# Tuning a minibinder for a WG repeat protein

The starting design is a 73-residue minibinder that lays one strand alongside a target strand, with helices and loops resting on either side. Its target is a WG repeat-containing protein from Paenibacillaceae, possibly a single domain of it.

Target: MVAPFQVVTDVTDCPSPDILSVSASADVMFAAAFGKGIFRKSPDDIWSEADQGLPDGIIVNRLQFIDRSVYLCTNQGLFFYDANCWYPTEITIPCYQVVKQGVFFAAATEYGIWCKIGTHWKNIAYPNMPVYDLLLTPQYYFLGSNQGISLYDRYTDSGAEFPLGTAVTSLAVVHGRLVGVSMDGKLVQGNQKGGFTVSGFEGLSLYALKSTETGVYACSSRGLYRLQLLGSRVIMRSMLTGYPVTDMCYTGDCMYISTLNWGLKKVVL

Starting binder: MRFSRRSRRFDSLFAQRIFTNLERDERRRRRRRRDDDDDERIVSETEYNASGFSDRQGGKTLFEIIAENADDF

The two are predicted to dock like this:
């Protein structure tokens, strides 16, 4: 049985009540404040602006720690943070998400999937299809695209399509089940027959799925949910409700949750 | 897509979806005036079959491919 969080506290002096993305390590936290830019905080320090090196008018999609580096997915490409400055990559088109699994490091972009090969990013597939999220295995990349779900086979350099009549903007796996979020905020889940069920919920729109070592969570217009397989269906258990949750991350010690109107929340598990 | 009441532009795919859906969900809540259980009720559900996909993947469904690669997630 999954129970709601018992103790939820505020991150003090948060630079805005409206935070669209948060990512943190044990050493530093980054937050993307709607309409205000990027901010950084180290332990026992105050928030400071962290937008050096970004072009004017940049639009943030996601902040992500990957290994020990911070990446920023934006409408003008993918940037990485080093020595108090953001640096561009070869990805200069809209970028939505980066994912690393083992040695595989890939990006979901308006123009397909890009992979880091050596020190450079290169387009590897689907150059004419918007891809919003992806899951990586050695052979297969599972893509959330503007058409539904696609499967890219790296060994054969070929793809297969599962149209869903909607874009799928976020993906995760829950106990061997592929789950996703549609563009209009519905839950997408694979079934044992090899198809999908797409479920809309009254008064609730899902924003994103976040996979952590503590579970798979759904960010939504009403809070944060944990996904659970119950029998043959993935269900959602409320963990924190009462306000929109836009993003979350787990540092190994605690969870940080970004919200609209309520800044950043901290949960010690 | 535009934020309906303001001149502020939604400049990212994610932000556009969040603010559009937030406004829609707030209108639905105000109309119903219910307790906190409305946000988990299913109000639409569509099923999509696997036919065609598995024929192109050597008879394997996406479910089977996910299961075969489960240790990699």
């Amino acid at each position: 049985m999954v129970a709601p969080f018992q103790v939820v506290t505020d991150v003090t002096d948060c630079p805005s009540p409206d935070i669209l993305s948060v990512s943190a390590s044990a050493d530093v936290m980054f937050a993307a404040a709607f309409g205000k830019g990027i901010f950084r905080k180290s332990p026992d320090d105050i928030w400071s602006e962290a937008d050096q090196g970004l072009p004017d008018g940049i639009i943030v999609n996601r902040l992500q720690f990957i290994d020990r580096s911070v990446y920023l997915c934006t409408n003008q490409g993918l940037f990485f943070y080093d020595a108090n400055c953001w640096y561009p990559t070869e990805i200069t088109i809209p970028c939505y998400q980066v994912v690393k699994q083992g040695v595989f490091f890939a990006a979901a972009t308006e123009y397909g999937i890009w992979c880091k090969i050596g020190t450079h990013w290169k387009n590897i597939a689907y150059p004419n299809m918007p891809v919003y999220d992806l899951l990586l295995t050695p052979q297969y990349y599972f893509l959330g695209s503007n058409q539904g779900i696609s499967l890219y086979d790296r060994y054969t350099d070929s793809g297969a399509e599962f149209p869903l009549g909607t874009a799928v903007t976020s993906l995760a796996v829950v106990h061997g089940r592929l789950v996703g979020v549609s563009m209009d905020g519905k839950l997408v889940q694979g079934n044992q027959k090899g198809g999908f069920t797409v479920s809309g919920f009254e008064g609730l729109s899902l924003y994103a799925l976040k996979s952590t070592e503590t579970g798979v969570y759904a960010c939504s217009s009403r809070g944060l949910y944990r996904l659970q397989l119950l029998g043959s269906r993935v269900i959602m258990r409320s963990m924190l409700t009462g306000y929109p949750v836009t993003d979350m991350c787990y540092t190994g010690d605690c969870m940080y949750i970004s919200t609209l109107n309520w800044g950043l929340k901290k949960v010690v598990l | 897509m535009r934020f309906s009441r303001r001149s502020r532009r939604f400049d990212s795919l994610f932000a556009q979806r969040i603010f559009t859906n937030l406004e829609r969900d707030e209108r639905r809540r105000r109309r119903r005036r219910r307790d906190d259980d409305d946000d988990e009720r299913i109000v639409s559900e569509t099923e999509y079959n696997a036919s065609g996909f598995s024929d192109r993947q050597g008879g394997k469904t996406l479910f089977e491919i996910i299961a075969e690669n489960a240790d990699d997630f």

All structures and outcomes here are computed, with no experimental check. Each mutant is built from, and compared with, the best design so far, called the reference.

## Mutant 1

Problem: Binder R8 touches target F34, R41 bonds to target E202, and strand residue Y48 lies against target F162, L164 and V198. Does R8V+R41L+Y48L gain or lose affinity?

Solution: It is predicted to lose affinity. No reliable placement emerges to show which substitution is responsible.

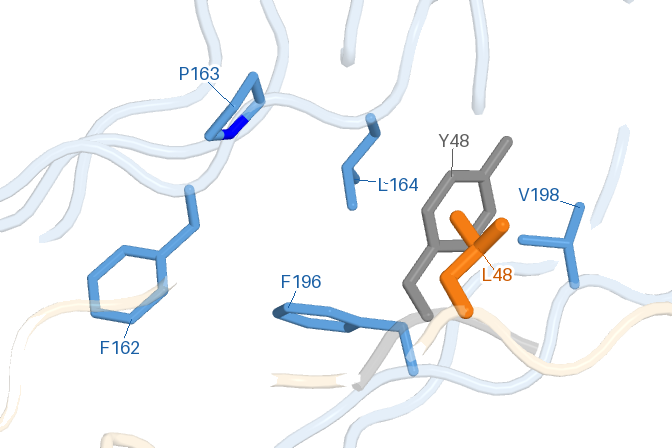
Y48L near target F162, L164 and V198, with the old side chain gray, the new orange and target residues blue. In every panel, a dashed line is a polar contact in that particular model; a bond that most other predictions lack is treated as absent in the text.

## Mutant 2

Problem: Binder Y48 also pairs with target F196, while loop residue T61 touches target G194. Would Y48E+T61S bind more weakly or more strongly?

Solution: Far more weakly, the prediction says. Its placement is uncertain, but a charge may suit Y48's nonpolar surroundings poorly.

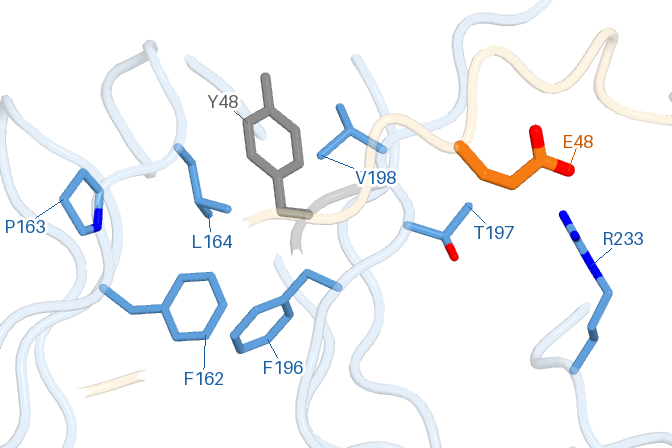
Y48E overlaid on the reference pose, near target F162, L164 and F196.

## Mutant 3

Problem: Binder D25 hydrogen-bonds to target S205 and S221, D38 grazes target E202, T46 pairs with target V198, and F63 touches target R177. How would binding shift with D25K+D38H+T46P+F63W?

Solution: It is expected to weaken greatly, with no dependable pose. Lysine cannot accept aspartate's hydrogen bonds, and proline lacks the backbone NH for strand pairing; either could contribute.

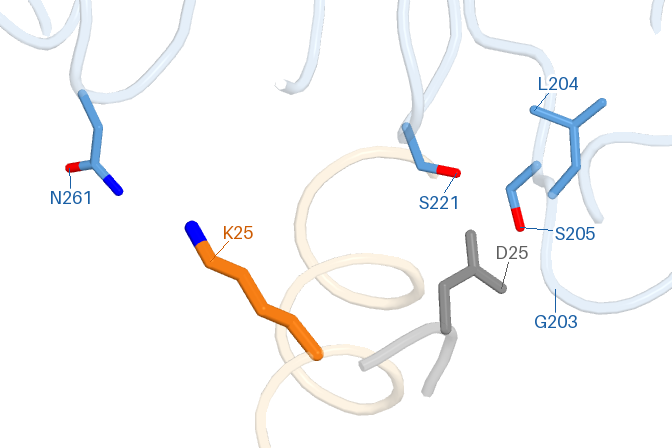
D25K overlaid on the reference pose, near target S205 and S221.

## Mutant 4

Problem: Binder I18 touches target Y207 and T246, R28 skims target G203, and terminal F73 sits among target L135, F142 and V173. Is I18Y+R28E+F73L harmful or helpful?

Solution: Helpful, by prediction, so it becomes the reference. Y18 reaches target L20 and bonds through its backbone to target Y207, E28 bonds to target G203, and L73 keeps the nonpolar contacts. The added hydrogen bonds may explain the gain.

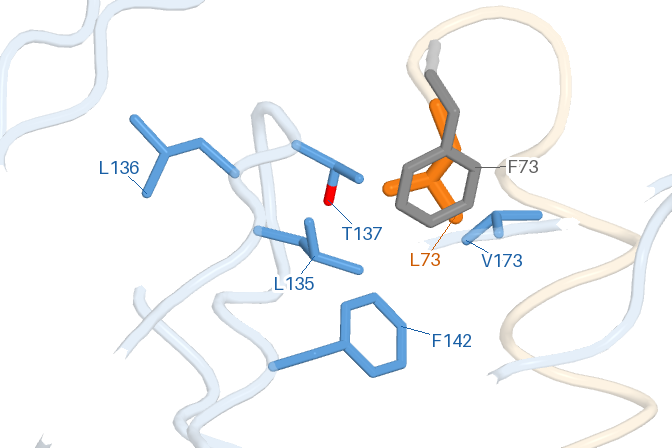
F73L among target L135, F142 and V173.

## Mutant 5

Problem: Binder E28 and L73 hold those contacts, and helix residue F53 covers target L151, A160 and F162. Is E28D+F53L+L73S likely to hurt the interaction?

Solution: Yes, predicted binding falls sharply. No pose is trustworthy, but shrinking two hydrophobic side chains, one to polar serine, plausibly costs packing.

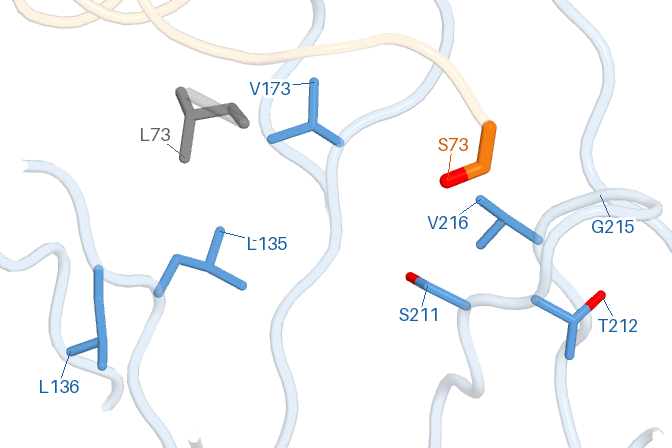
L73S overlaid on the reference pose, near target L135 and V173.

## Mutant 6

Problem: Binder Y18 touches target L20 and Y207, R29 faces target R222, A50 meets target G194, and S54 has no steady partner. Does Y18H+R29E+A50M+S54D gain or lose affinity?

Solution: A loss is predicted, although E29 forms a salt bridge with target R222 and M50 adds packing. H18 leaves target L20, and binder D25 loses hydrogen bonds, which may outweigh those gains.

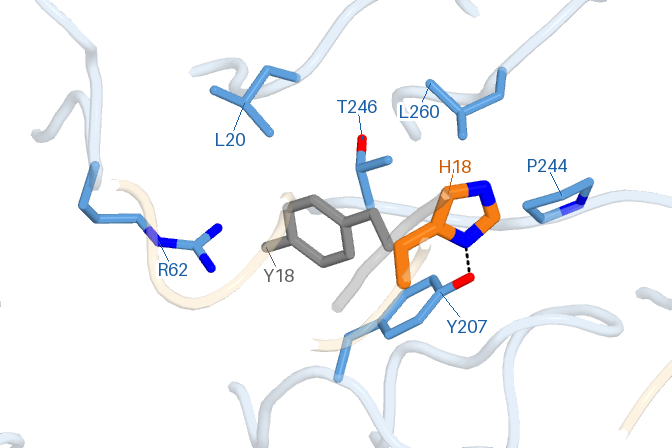
Y18H near target L20, Y207 and L260.

## Mutant 7

Problem: Binder R17 bonds to target T169, D39 and E45 form salt bridges with target R237 and R233, and Y48 touches target F162, L164 and V198. Would R17H+D39T+E45R+Y48L bind more weakly or more strongly?

Solution: Neither; modelled binding is roughly equal, and the reference stays. Both bridges vanish, while L48 keeps the strand pairing with less packing. New bonds from H17 to the backbone of target M183 and L206 may compensate.

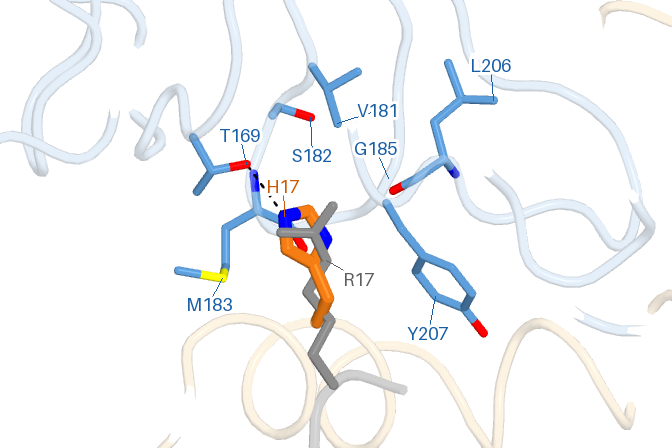
R17H near target T169, M183 and L206.

## Mutant 8

Problem: Binder helix residue N21 rests on target S205, and loop residue Q57 brushes target Y140 and D153. How would binding shift with N21V+Q57F?

Solution: It is predicted to weaken greatly. Without a reliable pose, valine's poor fit to helices and phenylalanine's bulk are only possible causes.

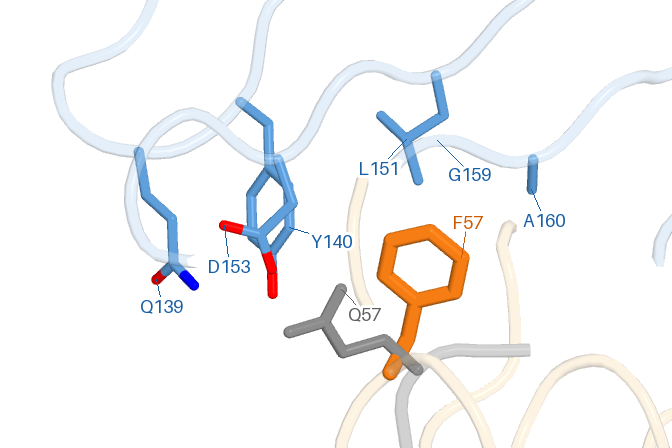
Q57F near target Y140, L151 and D153.

## Mutant 9

Problem: Binder loop residue E40 bonds to target R222 and Y225, and strand residue S44 pairs with target G200. Is E40P+S44E harmful or helpful?

Solution: Neither, by prediction, so the reference stands. P40 trades polar bonds for packing against target M236, and E44 forms a salt bridge with target K186. Gains and losses may cancel.

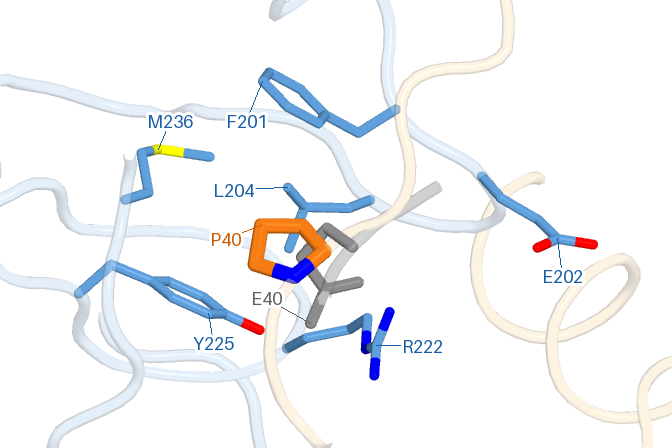
E40P near target R222, Y225 and M236.

## Mutant 10

Problem: Binder F10 grazes target N75, A50 touches target G194, and helix residue L62 nestles among target F142, L151, F162 and F196. Is F10T+A50S+L62E likely to hurt?

Solution: Yes, weaker binding is expected. Of that cluster, E62 retains only target F196, suggesting that a carboxylate suits this oily patch poorly.

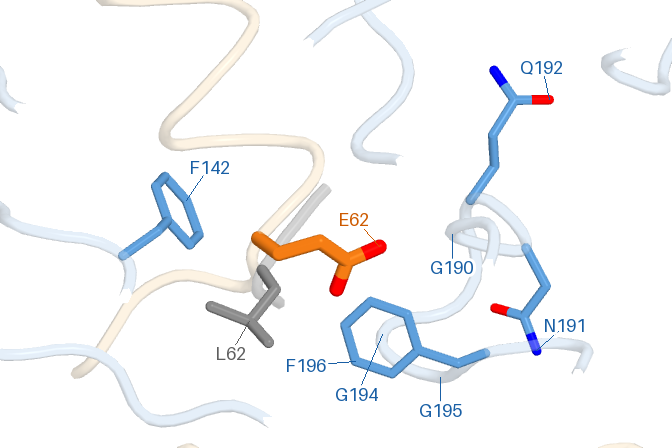
L62E near target F142 and F196.

## Mutant 11

Problem: Binder E45 bonds to target S199 and R233, while D55 has no lasting contact. Does E45W+D55W gain or lose affinity?

Solution: Computed affinity drops. Both tryptophans find packing, but the binder shifts and its E40 loses contacts with target F201, L204 and Y225. The large rings may disturb the wider fit.

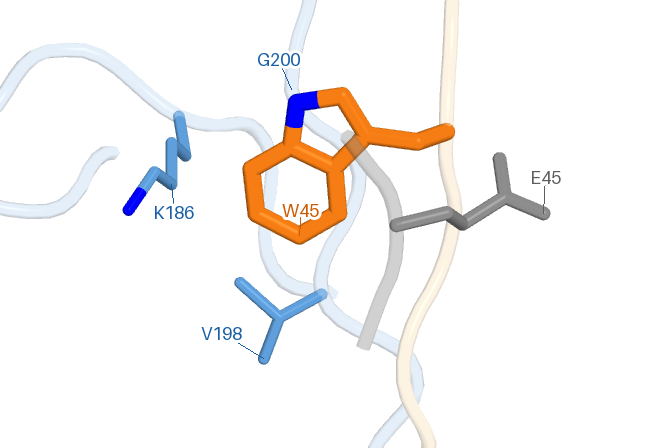
E45W near target K186 and G200, with the old binder overlaid on the new pose.

## Mutant 12

Problem: Binder L13 touches target M183, and Q57 still skims target Y140 and D153. Would L13P+Q57L bind more weakly or more strongly?

Solution: More strongly, by prediction, and both substitutions carry forward. P13 keeps its contact, while L57 reaches target A160 and F162. Leucine may fit this patch better than mutant 8's phenylalanine, though neither is tested alone.

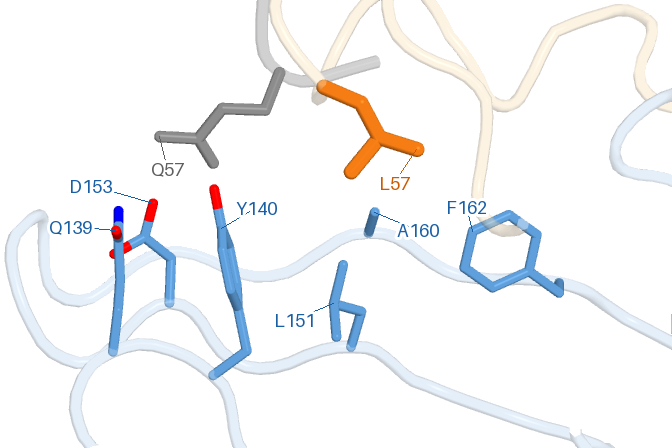
Q57L near target A160 and F162.

## Mutant 13

Problem: Binder D39 grazes target R222, R41 forms a salt bridge with target E202, T46 pairs with target V198, and F63 covers target R177 and Q192. How would binding shift with D39Q+R41N+T46F+F63N?

Solution: It is predicted to weaken. Backbone pairing survives, so the likelier causes are the lost bridge at binder position 41 and lost ring packing at 63.

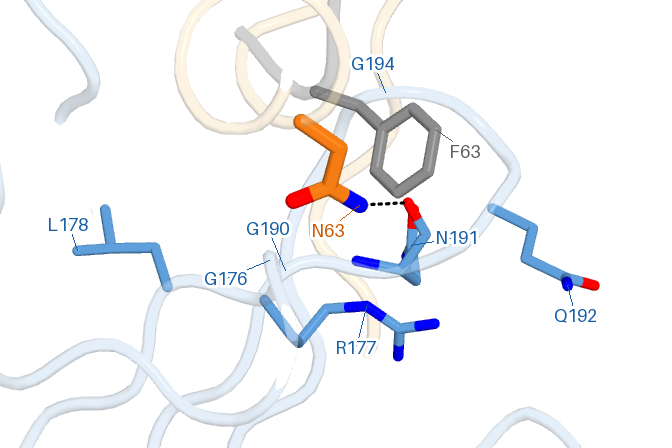
F63N near target R177, N191 and Q192.

## Mutant 14

Problem: Binder E40 bonds to target R222 and Y225, T46 pairs with target V198, A67 lacks a steady partner, and D72 touches target T137 and P138. Is E40P+T46V+A67Q+D72L harmful or helpful?

Solution: Helpful, the prediction says, and it becomes the reference. P40 adds packing against target L204 and M236, strand-friendly V46 keeps its pairing, Q67 bonds to target G176, and L72 stays on target T137. E40P also appears in neutral mutant 9, so it cannot be assumed to drive the gain.

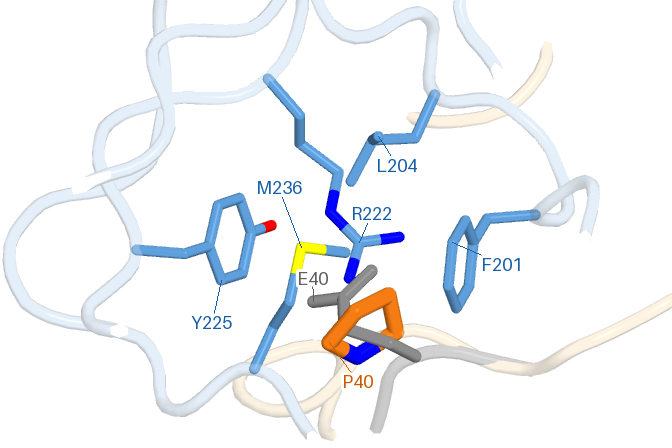
E40P near target F201, L204, Y225 and M236.

## What this target wants

The best design combines L13P+I18Y+R28E+E40P+T46V+Q57L+A67Q+D72L+F73L. It is predicted to bind far better than the start, with a confidently modelled interface.

Final binder: MRFSRRSRRFDSPFAQRYFTNLERDERERRRRRRDDDDDPRIVSEVEYNASGFSDRLGGKTLFEIIQENADLL

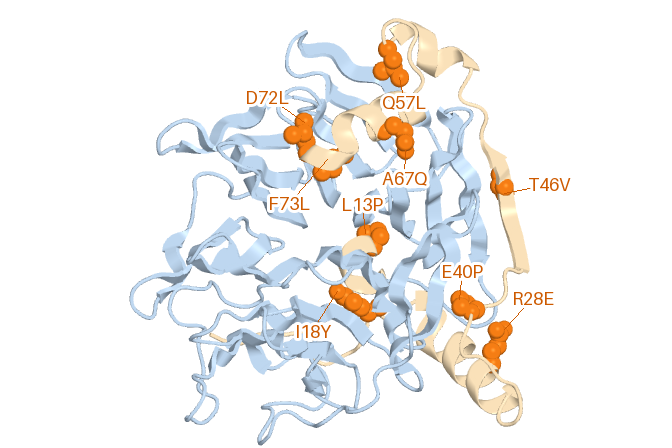
The final complex, with the target pale blue, the binder pale orange and substituted side chains as orange spheres.

The predictions favor keeping binder residues 41–48 paired with the backbone of target F196–E202. On one side, they favor hydrophobic binder residues: F53, L57, L62, F63 and L73. On the other, they favor binder Y18 against target L20 and Y207, with binder D25 and E28 accepting hydrogen bonds around target G203–S205.

Substitutions always come in groups, so individual warnings remain inferences. In the binder, the predictions argue against proline at 46, lysine at 25, glutamate at 48 or 62, and small polar residues at 63 or 73. Extra bulk or a new salt bridge appears to offer little when existing contacts are lost in exchange.